# Reading a Designed Interface, One Swap at a Time

The target is the SMODS and SLOG-associating 2TM effector domain-containing protein from Cyanophyceae.

Target sequence: MPERNELREAQEALQKELGLCADRFTHECKLNQRWDLGLTAAAIVFTLLTAVTGTLEDGSLLPGKYQKILTGVFGAISVAIQSAVTKFPVQERARSYRRLRNEMYILQQDLQGLDEAKAGEDLKTIRSQYTKMLRDEVEMP

Starting binder, the first baseline: LKKILKKLYDYFAGDPEDAEYTKEMLELLKNDPNSEPVKVFRRMGSNGLRDPVKIILKILIKIFD

The predicted pose of the binder on its target:
């Protein structure tokens, strides 16, 4: 039947779309995890640099006031990084992308189980859920 | 210094794998360019923090070229 072949082709196309979205969400999850690690490490490094330059005797690394200016710069950078981590929720974004990836895998499983009499209506339901999840990703903070 | 900055850019910006999956999705849906999947895949990892840092790193890499 041509209708059954068209339904199968629609299933295969949606299966591919879900897979590509899952791959994208996996990479976005990893990227946000990289940002979390990098910002955390940078904050620790600049805090330590502030503490070290702030406790050394004036002039031991650099002449006079330049050491105090350097301490202030390191401290300002550390505070800016910590503020950025608070305002840009990279951990929450990573968790959201992992959740979206898992939902795409669930939809792929549901799509593989569509050999029953309601395959056409179930396909529309899966595509609707897929579109909703894409809108949720676009509206993510 | 240039090598370190380039490694930082590659680590934080994204990688060629994102581009490949993007190319496949855009090819798959080339007849429906205003669909939600195409819009999602054209949006490359943007957020209020990532884009400014990527620009700053690119400028620094060029300076120390």
């Amino acid at each position: 039947m041509p209708e059954r072949n068209e339904l199968r082709e629609a299933q295969e196309a949606l299966q591919k779309e879900l897979g590509l979205c899952a791959d994208r969400f996996t990479h976005e999850c990893k990227l946000n995890q990289r940002w979390d690690l990098g910002l955390t490490a940078a904050a620790i490094v600049f805090t330590l640099l502030t503490a070290v330059t702030g406790t050394l005797e004036d002039g031991s690394l650099l002449p006079g006031k330049y050491q105090k200016i350097l301490t202030g710069v390191f401290g300002a950078i550390s505070v800016a990084i910590q503020s950025a981590v608070t305002k840009f929720p990279v951990q929450e974004r990573a968790r959201s992308y992992r959740r979206l990836r898992n939902e795409m895998y669930i939809l792929q499983q549901d799509l593989q189980g569509l050999d029953e009499a309601k395959a056409g209506e179930d396909l529309k339901t899966i595509r609707s859920q897929y579109t909703k999840m894409l809108r949720d990703e676009v509206e993510m903070p | 210094l240039k090598k370190i900055l380039k490694k930082l850019y590659d680590y934080f910006a994204g990688d060629p794998e994102d581009a490949e999956y993007t190319k496949e999705m855009l090819e798959l849906l080339k007849n429906d360019p205003n669909s939600e999947p195409v819009k999602v895949f054209r949006r490359m990892g943007s957020n209020g923090l990532r884009d400014p840092v990527k620009i700053i790193l690119k400028i620094l890499i060029k300076i120390f070229d």

Every structure and every effect on binding described here comes from a structure prediction model's scoring of the interface, not from a measurement.

## V40A and N47P

Binder V40 sits in helix 3, where it packs on target R24 and L134 and its backbone hydrogen-bonds to R24. N47, in the loop before helix 4, only grazes target N32 and R93. This mutant trims V40 to alanine and puts proline at 47. Would you keep it or drop it?

Drop it; binding is predicted to suffer, and the baseline stays. The model no longer places the binder with confidence, so there are no new contacts to read. Alanine offers less greasy surface than valine and proline stiffens a loop, but the pair can't be separated.

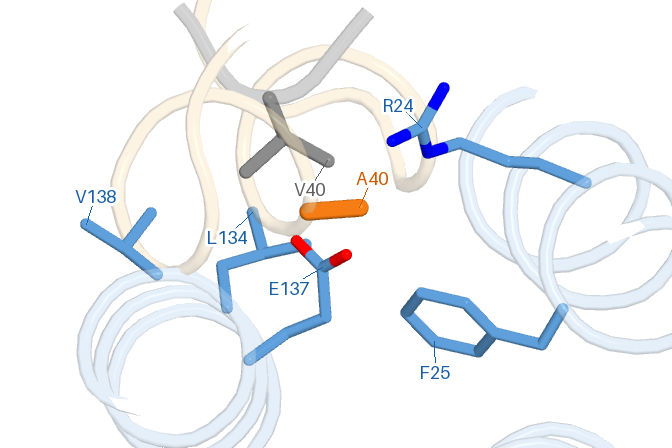
V40A, with the old side chain in gray, the new one in orange and target residues R24, F25, L134, E137 and V138 in blue, laid onto the earlier design's pose. The close-ups each come from a single predicted structure, whose polar contacts are dashed; some don't hold up in repeat predictions, and the text doesn't count them.

## I4L and L26E

I4 is in helix 1 and L26 in helix 2 of the binder, and neither has a lasting contact with the target. One swap exchanges similar greasy side chains; the other replaces a greasy one with a negative charge. Do they make the binder–target association less stable?

No, the association is predicted to become more stable, and both swaps join the baseline. L4 and E26 still don't touch the target. Elsewhere, binder D18 gains a salt bridge with target R24 and Y21 now reaches L20, while V40 loses its contacts with R24. How the swaps lead to this is not clear from the contacts.

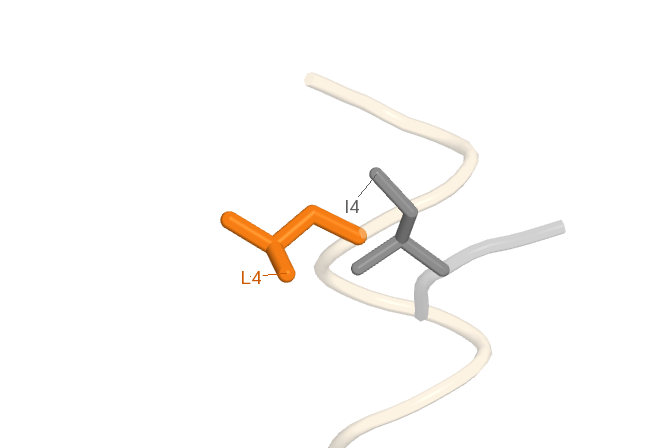
I4L, with no target residue close enough to be drawn.

## N31D and S46H

N31 lies in the loop after helix 2 and S46 in the loop before helix 4, both without steady target contact. What happens to affinity for the target when aspartate and histidine are introduced into the binder here?

Affinity is predicted to rise, and both swaps are carried forward. D31 and H46 make no steady target contact either, so the interface offers no explanation, and nothing shows which swap matters.

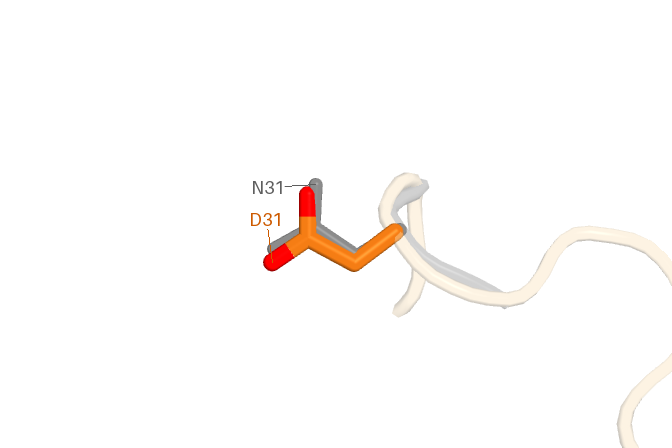
N31D, with no target residue close enough to be drawn.

## G45M and N47D

These neighbors share the loop before helix 4. G45 brushes target R24 and E28; N47 brushes R93. The mutant gives 45 a long, greasy side chain and 47 a negative charge. Would you keep it or drop it?

Drop it; binding is predicted to suffer badly, and the baseline is unchanged. Yet D47 gains a salt bridge with target R93 and a hydrogen bond to Y97. Meanwhile, binder M44 loses its backbone hydrogen bond to R24 and its packing on E137. Perhaps the bulkier residue at 45 disturbs the loop, but the swaps came together.

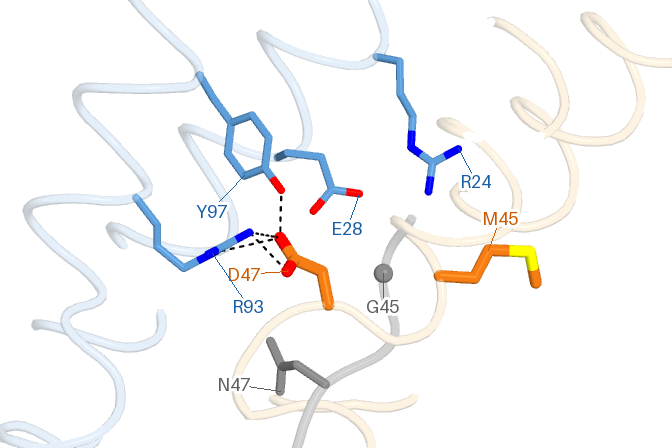
N47D and G45M, with target residues R24, E28, R93 and Y97.

## F12V

F12, in helix 1, packs its ring on target W35 and G38, and its backbone hydrogen-bonds to W35. Valine is greasy too, but smaller and not aromatic. Does F12V make the association less stable?

Yes, it is predicted to become less stable, so F12 stays. V12 keeps the backbone hydrogen bond and some packing on W35, but loses G38. The likely reason is size: valine covers less of this greasy patch than phenylalanine does.

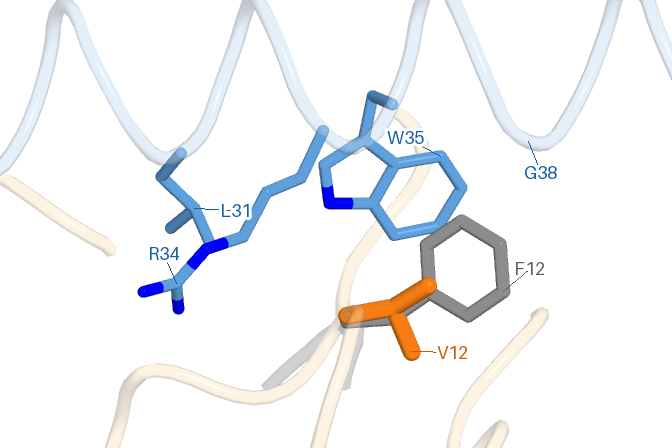
F12V, with target residues L31, R34, W35 and G38.

## M25D and M44Y

M25, in helix 2, packs on target L20. M44, in the loop after helix 3, packs on R24, F25, E28 and E137, with a backbone hydrogen bond to R24. What happens to affinity when aspartate replaces the first and tyrosine the second?

Affinity is predicted to fall steeply, and the baseline holds. The model finds no placement it trusts, so the new contacts are unknown. A charged aspartate is a poor match for greasy L20, which may contribute, though M44Y could matter as much.

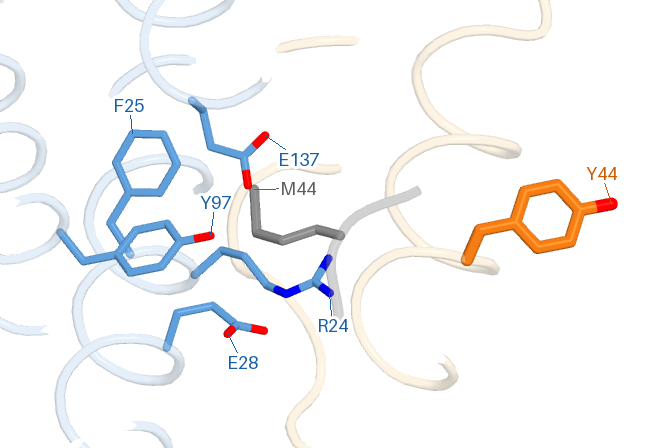
M44Y laid onto the earlier design's pose, with target residues R24, F25, E28, Y97 and E137.

## L29Q

Binder L29, just past helix 2, packs on target E17. Glutamine is of similar size but polar, and could hydrogen-bond. Would you keep the L29Q mutant or drop it?

Drop it; binding is predicted to suffer, and L29 remains. Q29 does form a hydrogen bond to target E17, in place of the leucine's packing. The new bond may not repay the cost of taking a polar group out of water.

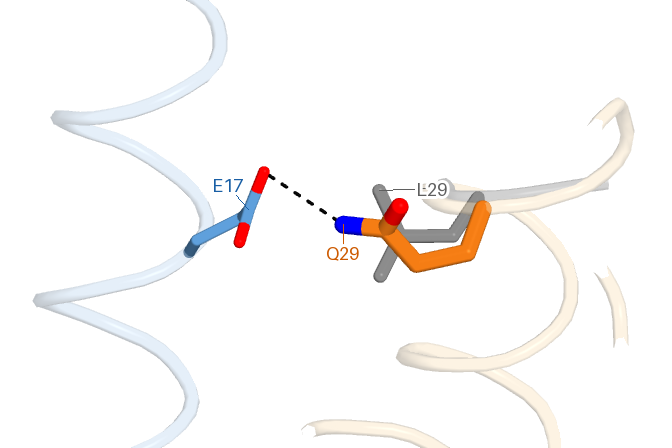
L29Q, with target residue E17.

## Y21W and L28V

Y21, in helix 2, packs on target L20, D23, R24 and H27. L28, a little further along the same helix, packs on K16 and E17. One swap enlarges an aromatic ring and the other shortens a greasy side chain. Do they make the association less stable?

Yes, it is predicted to become much less stable, and neither swap is kept. W21 holds D23, R24 and H27 but loses L20; V28 holds K16 but loses E17. Both fit slightly less of the target, and their shares of the drop are unknown.

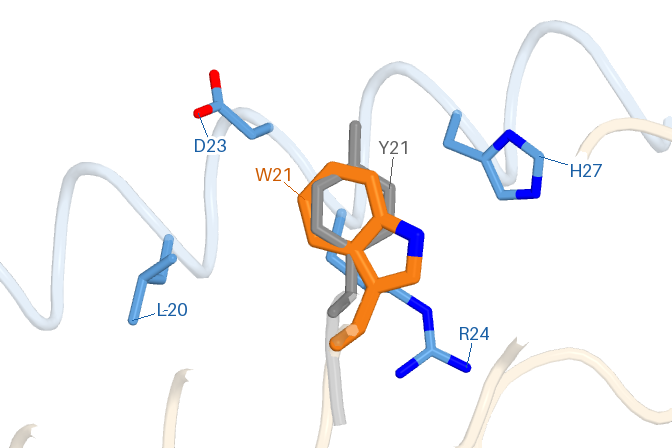
Y21W, with target residues L20, D23, R24 and H27.

## Y11E and Y21A

Y11, in helix 1, packs on target R34, and its side chain hydrogen-bonds to R34's backbone. Y21 has the contacts just described. What happens to affinity when Y11 becomes glutamate and Y21 alanine?

Affinity is predicted to fall sharply, and both tyrosines stay. E11 has no steady target contact, A21 merely grazes R24, and the whole binder shifts. Two aromatic rings are gone at once, which probably strips away much of the packing.

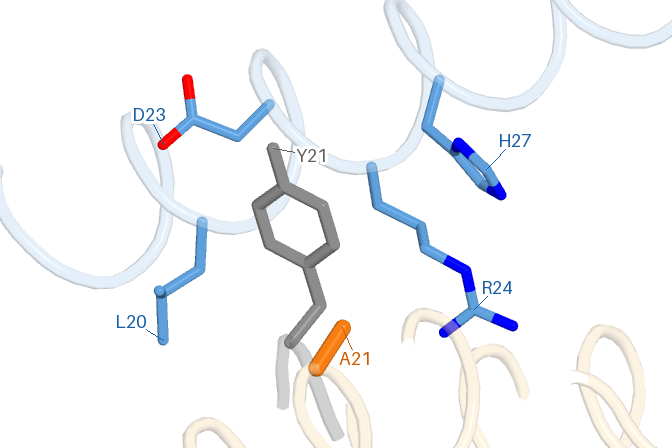
Y21A, with target residues L20, D23, R24 and H27.

## Y21V and L29R

Now Y21 becomes valine, while L29, which packs on target E17, becomes a positively charged arginine. Would you keep this mutant or drop it?

Drop it; binding is predicted to suffer greatly, leaving the baseline as it was. V21 still packs on L20 and R24 but loses D23 and H27. R29 gains a salt bridge with E17, though it also sits near R127, another positive charge. The smaller side chain at 21 may explain part of the loss, but the pair doesn't settle it.

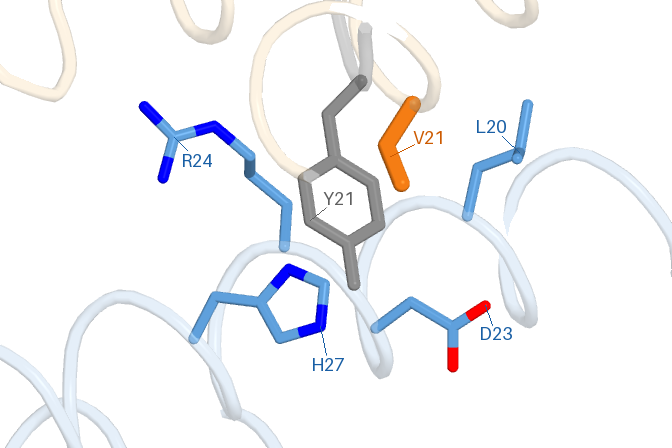
Y21V, with target residues L20, D23, R24 and H27.

## Y11R and E24K

Y11 holds target R34 by packing and a hydrogen bond. E24, in helix 2, packs on L20. Both become positively charged. Do these swaps make the association less stable?

Yes, it is predicted to become far less stable, and both are dropped. R11 has no steady target contact, K24 still packs on L20, and the pose moves, costing F12 its backbone hydrogen bond to W35. Like charges repel, so an arginine is an unlikely partner for R34.

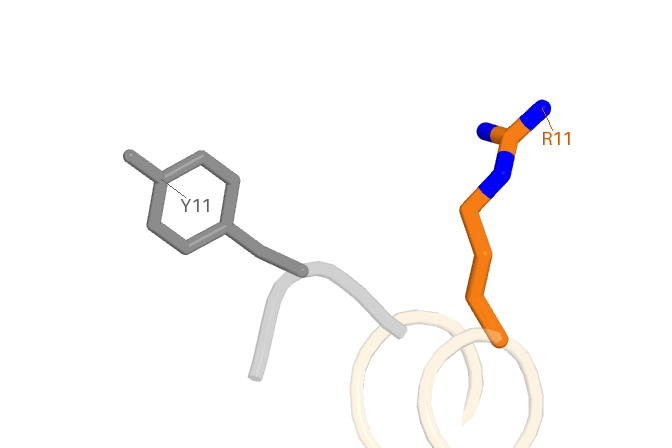
Y11R, with the old binder laid onto the new pose and no target residue close enough to be drawn.

## A13G and E24D

A13, in helix 1, just grazes target L31, and E24 packs on L20. Both swaps shorten a side chain, and E24D keeps the charge. What happens to affinity?

Affinity is predicted to fall, so the baseline stands. G13 and D24 keep the old contacts, but D18 loses its salt bridge with R24 and Y11 its hydrogen bond to R34. Glycine tends to loosen helices, which may be part of the story.

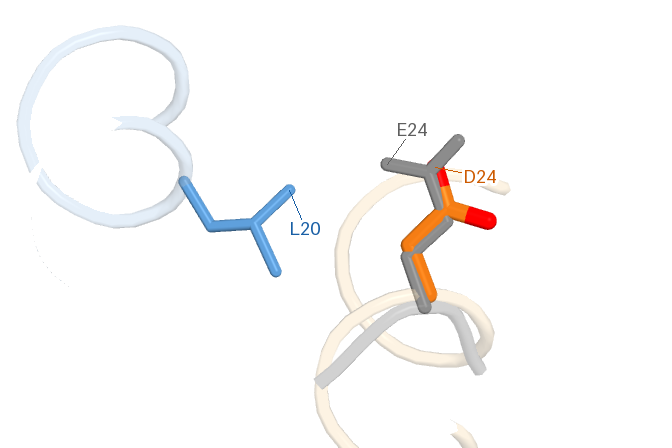
E24D, with target residue L20.

## P37I

P37 opens helix 3 and packs on target Y130 and L134. Isoleucine is also greasy, but lacks proline's rigid ring. Would you keep the mutant or drop it?

Drop it; binding is predicted to suffer, and P37 remains. I37 touches the same two residues, but V40 loses L134 and Y11 its hydrogen bond to R34. Lost rigidity at the start of the helix is one possible reason.

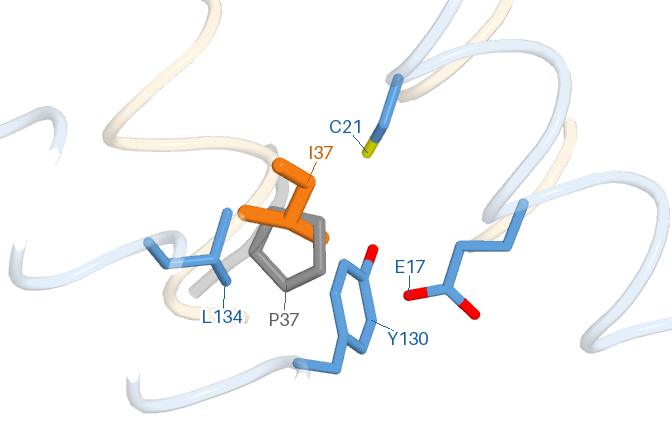
P37I, with target residues E17, C21, Y130 and L134.

## L1M

L1 is the first residue of the binder, away from the target. Does replacing it with methionine, another greasy residue, make the association less stable?

No, it is predicted to become more stable, and L1M joins the baseline. M1 doesn't touch the target either, and the contacts don't explain the gain.

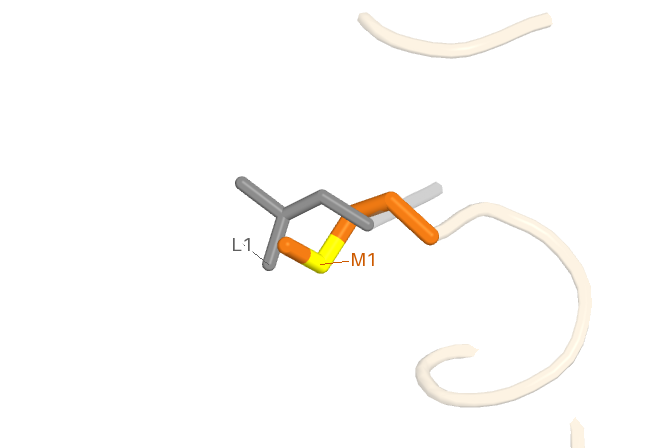
L1M, with no target residue close enough to be drawn.

## R43Q

R43, in helix 3, grazes target V138. Glutamine is polar but uncharged. What happens to affinity when it is introduced?

Affinity is predicted to fall steeply, and R43 stays. Q43 grazes V138 and E137, and P16 loses its backbone hydrogen bond to H27. Losing a positive charge near acidic E137 may hurt, though such light contacts hardly account for so large a drop.

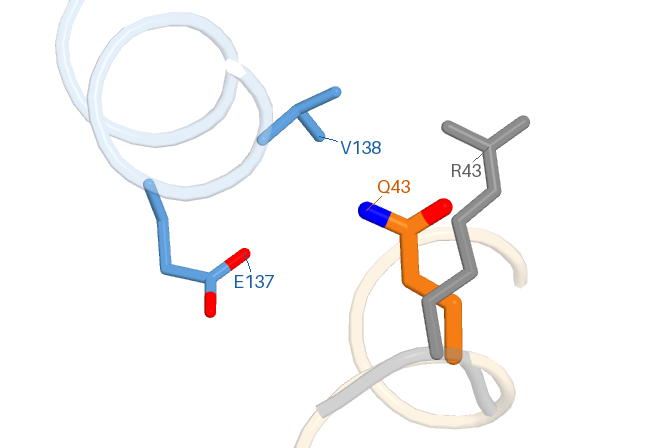
R43Q, with target residues E137 and V138.

## D10N and E24K

D10, in helix 1, grazes target R34, and E24 packs on L20. The mutant removes one negative charge and reverses another. Would you keep it or drop it?

Drop it; binding is predicted to suffer, with no change to the baseline. N10 and K24 keep the old contacts. Asparagine can't offer R34 an opposite charge, a plausible but unproven cause.

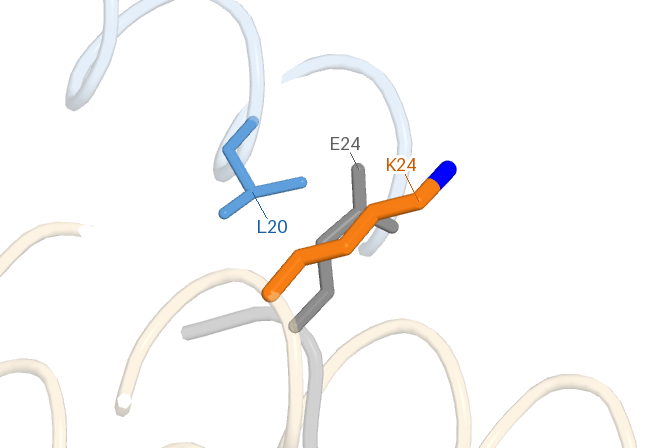
E24K, with target residue L20.

## P37L

P37 still packs on Y130 and L134. Leucine is greasy, flexible and longer. Does it make the association less stable?

Yes, much less stable, by prediction, and proline is kept. L37 holds L134 and reaches E17 and C21, but leaves Y130. L29 loses its packing on E17, and P16 its hydrogen bond to H27. The longer side chain may crowd its neighbors.

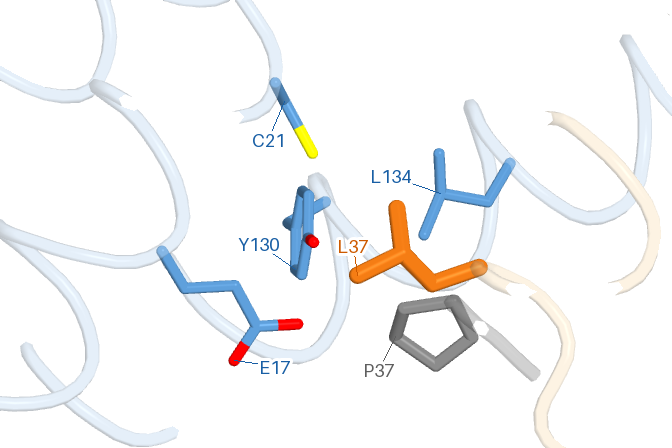
P37L, with target residues E17, C21, Y130 and L134.

## The best design

The last baseline is the overall best, predicted to bind far better than the start. It carries L1M, I4L, L26E, N31D and S46H.

Final binder: MKKLLKKLYDYFAGDPEDAEYTKEMEELLKDDPNSEPVKVFRRMGHNGLRDPVKIILKILIKIFD

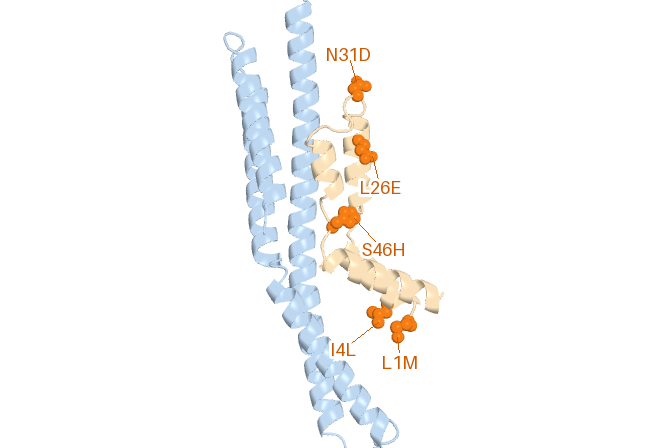
The whole final complex, with the target in pale blue, the binder in pale orange and the side chains that differ from the start as orange spheres.

## What this target wants from a binder

The predictions favor a greasy, well-filled interface with a few well-placed charges. Near target W35 and G38, position 12 wants a phenylalanine; valine alone is too little. Beside E17, position 29 favors leucine: glutamine loses ground despite its hydrogen bond, and arginine, tested only alongside Y21V, fares no better. Against Y130 and L134, position 37 favors proline, since isoleucine and leucine both lose, so greasiness alone isn't enough. Position 43 favors a positive charge near E137.

Other lessons are less certain because swaps came together. Tyrosine looks best at 11, against R34, and at 21, among L20, D23, R24 and H27; every mutant that changes either does much worse. Keeping V40, M25, L28, M44 and E24 also looks prudent, though none was tested alone.

Avoid trading packing for a single new polar bond, shrinking side chains that fill the interface, or judging a swap only by the contacts it gains. All the swaps that help lie at positions without steady target contact, so residues away from the interface deserve testing too, even when the reason for a gain stays hidden.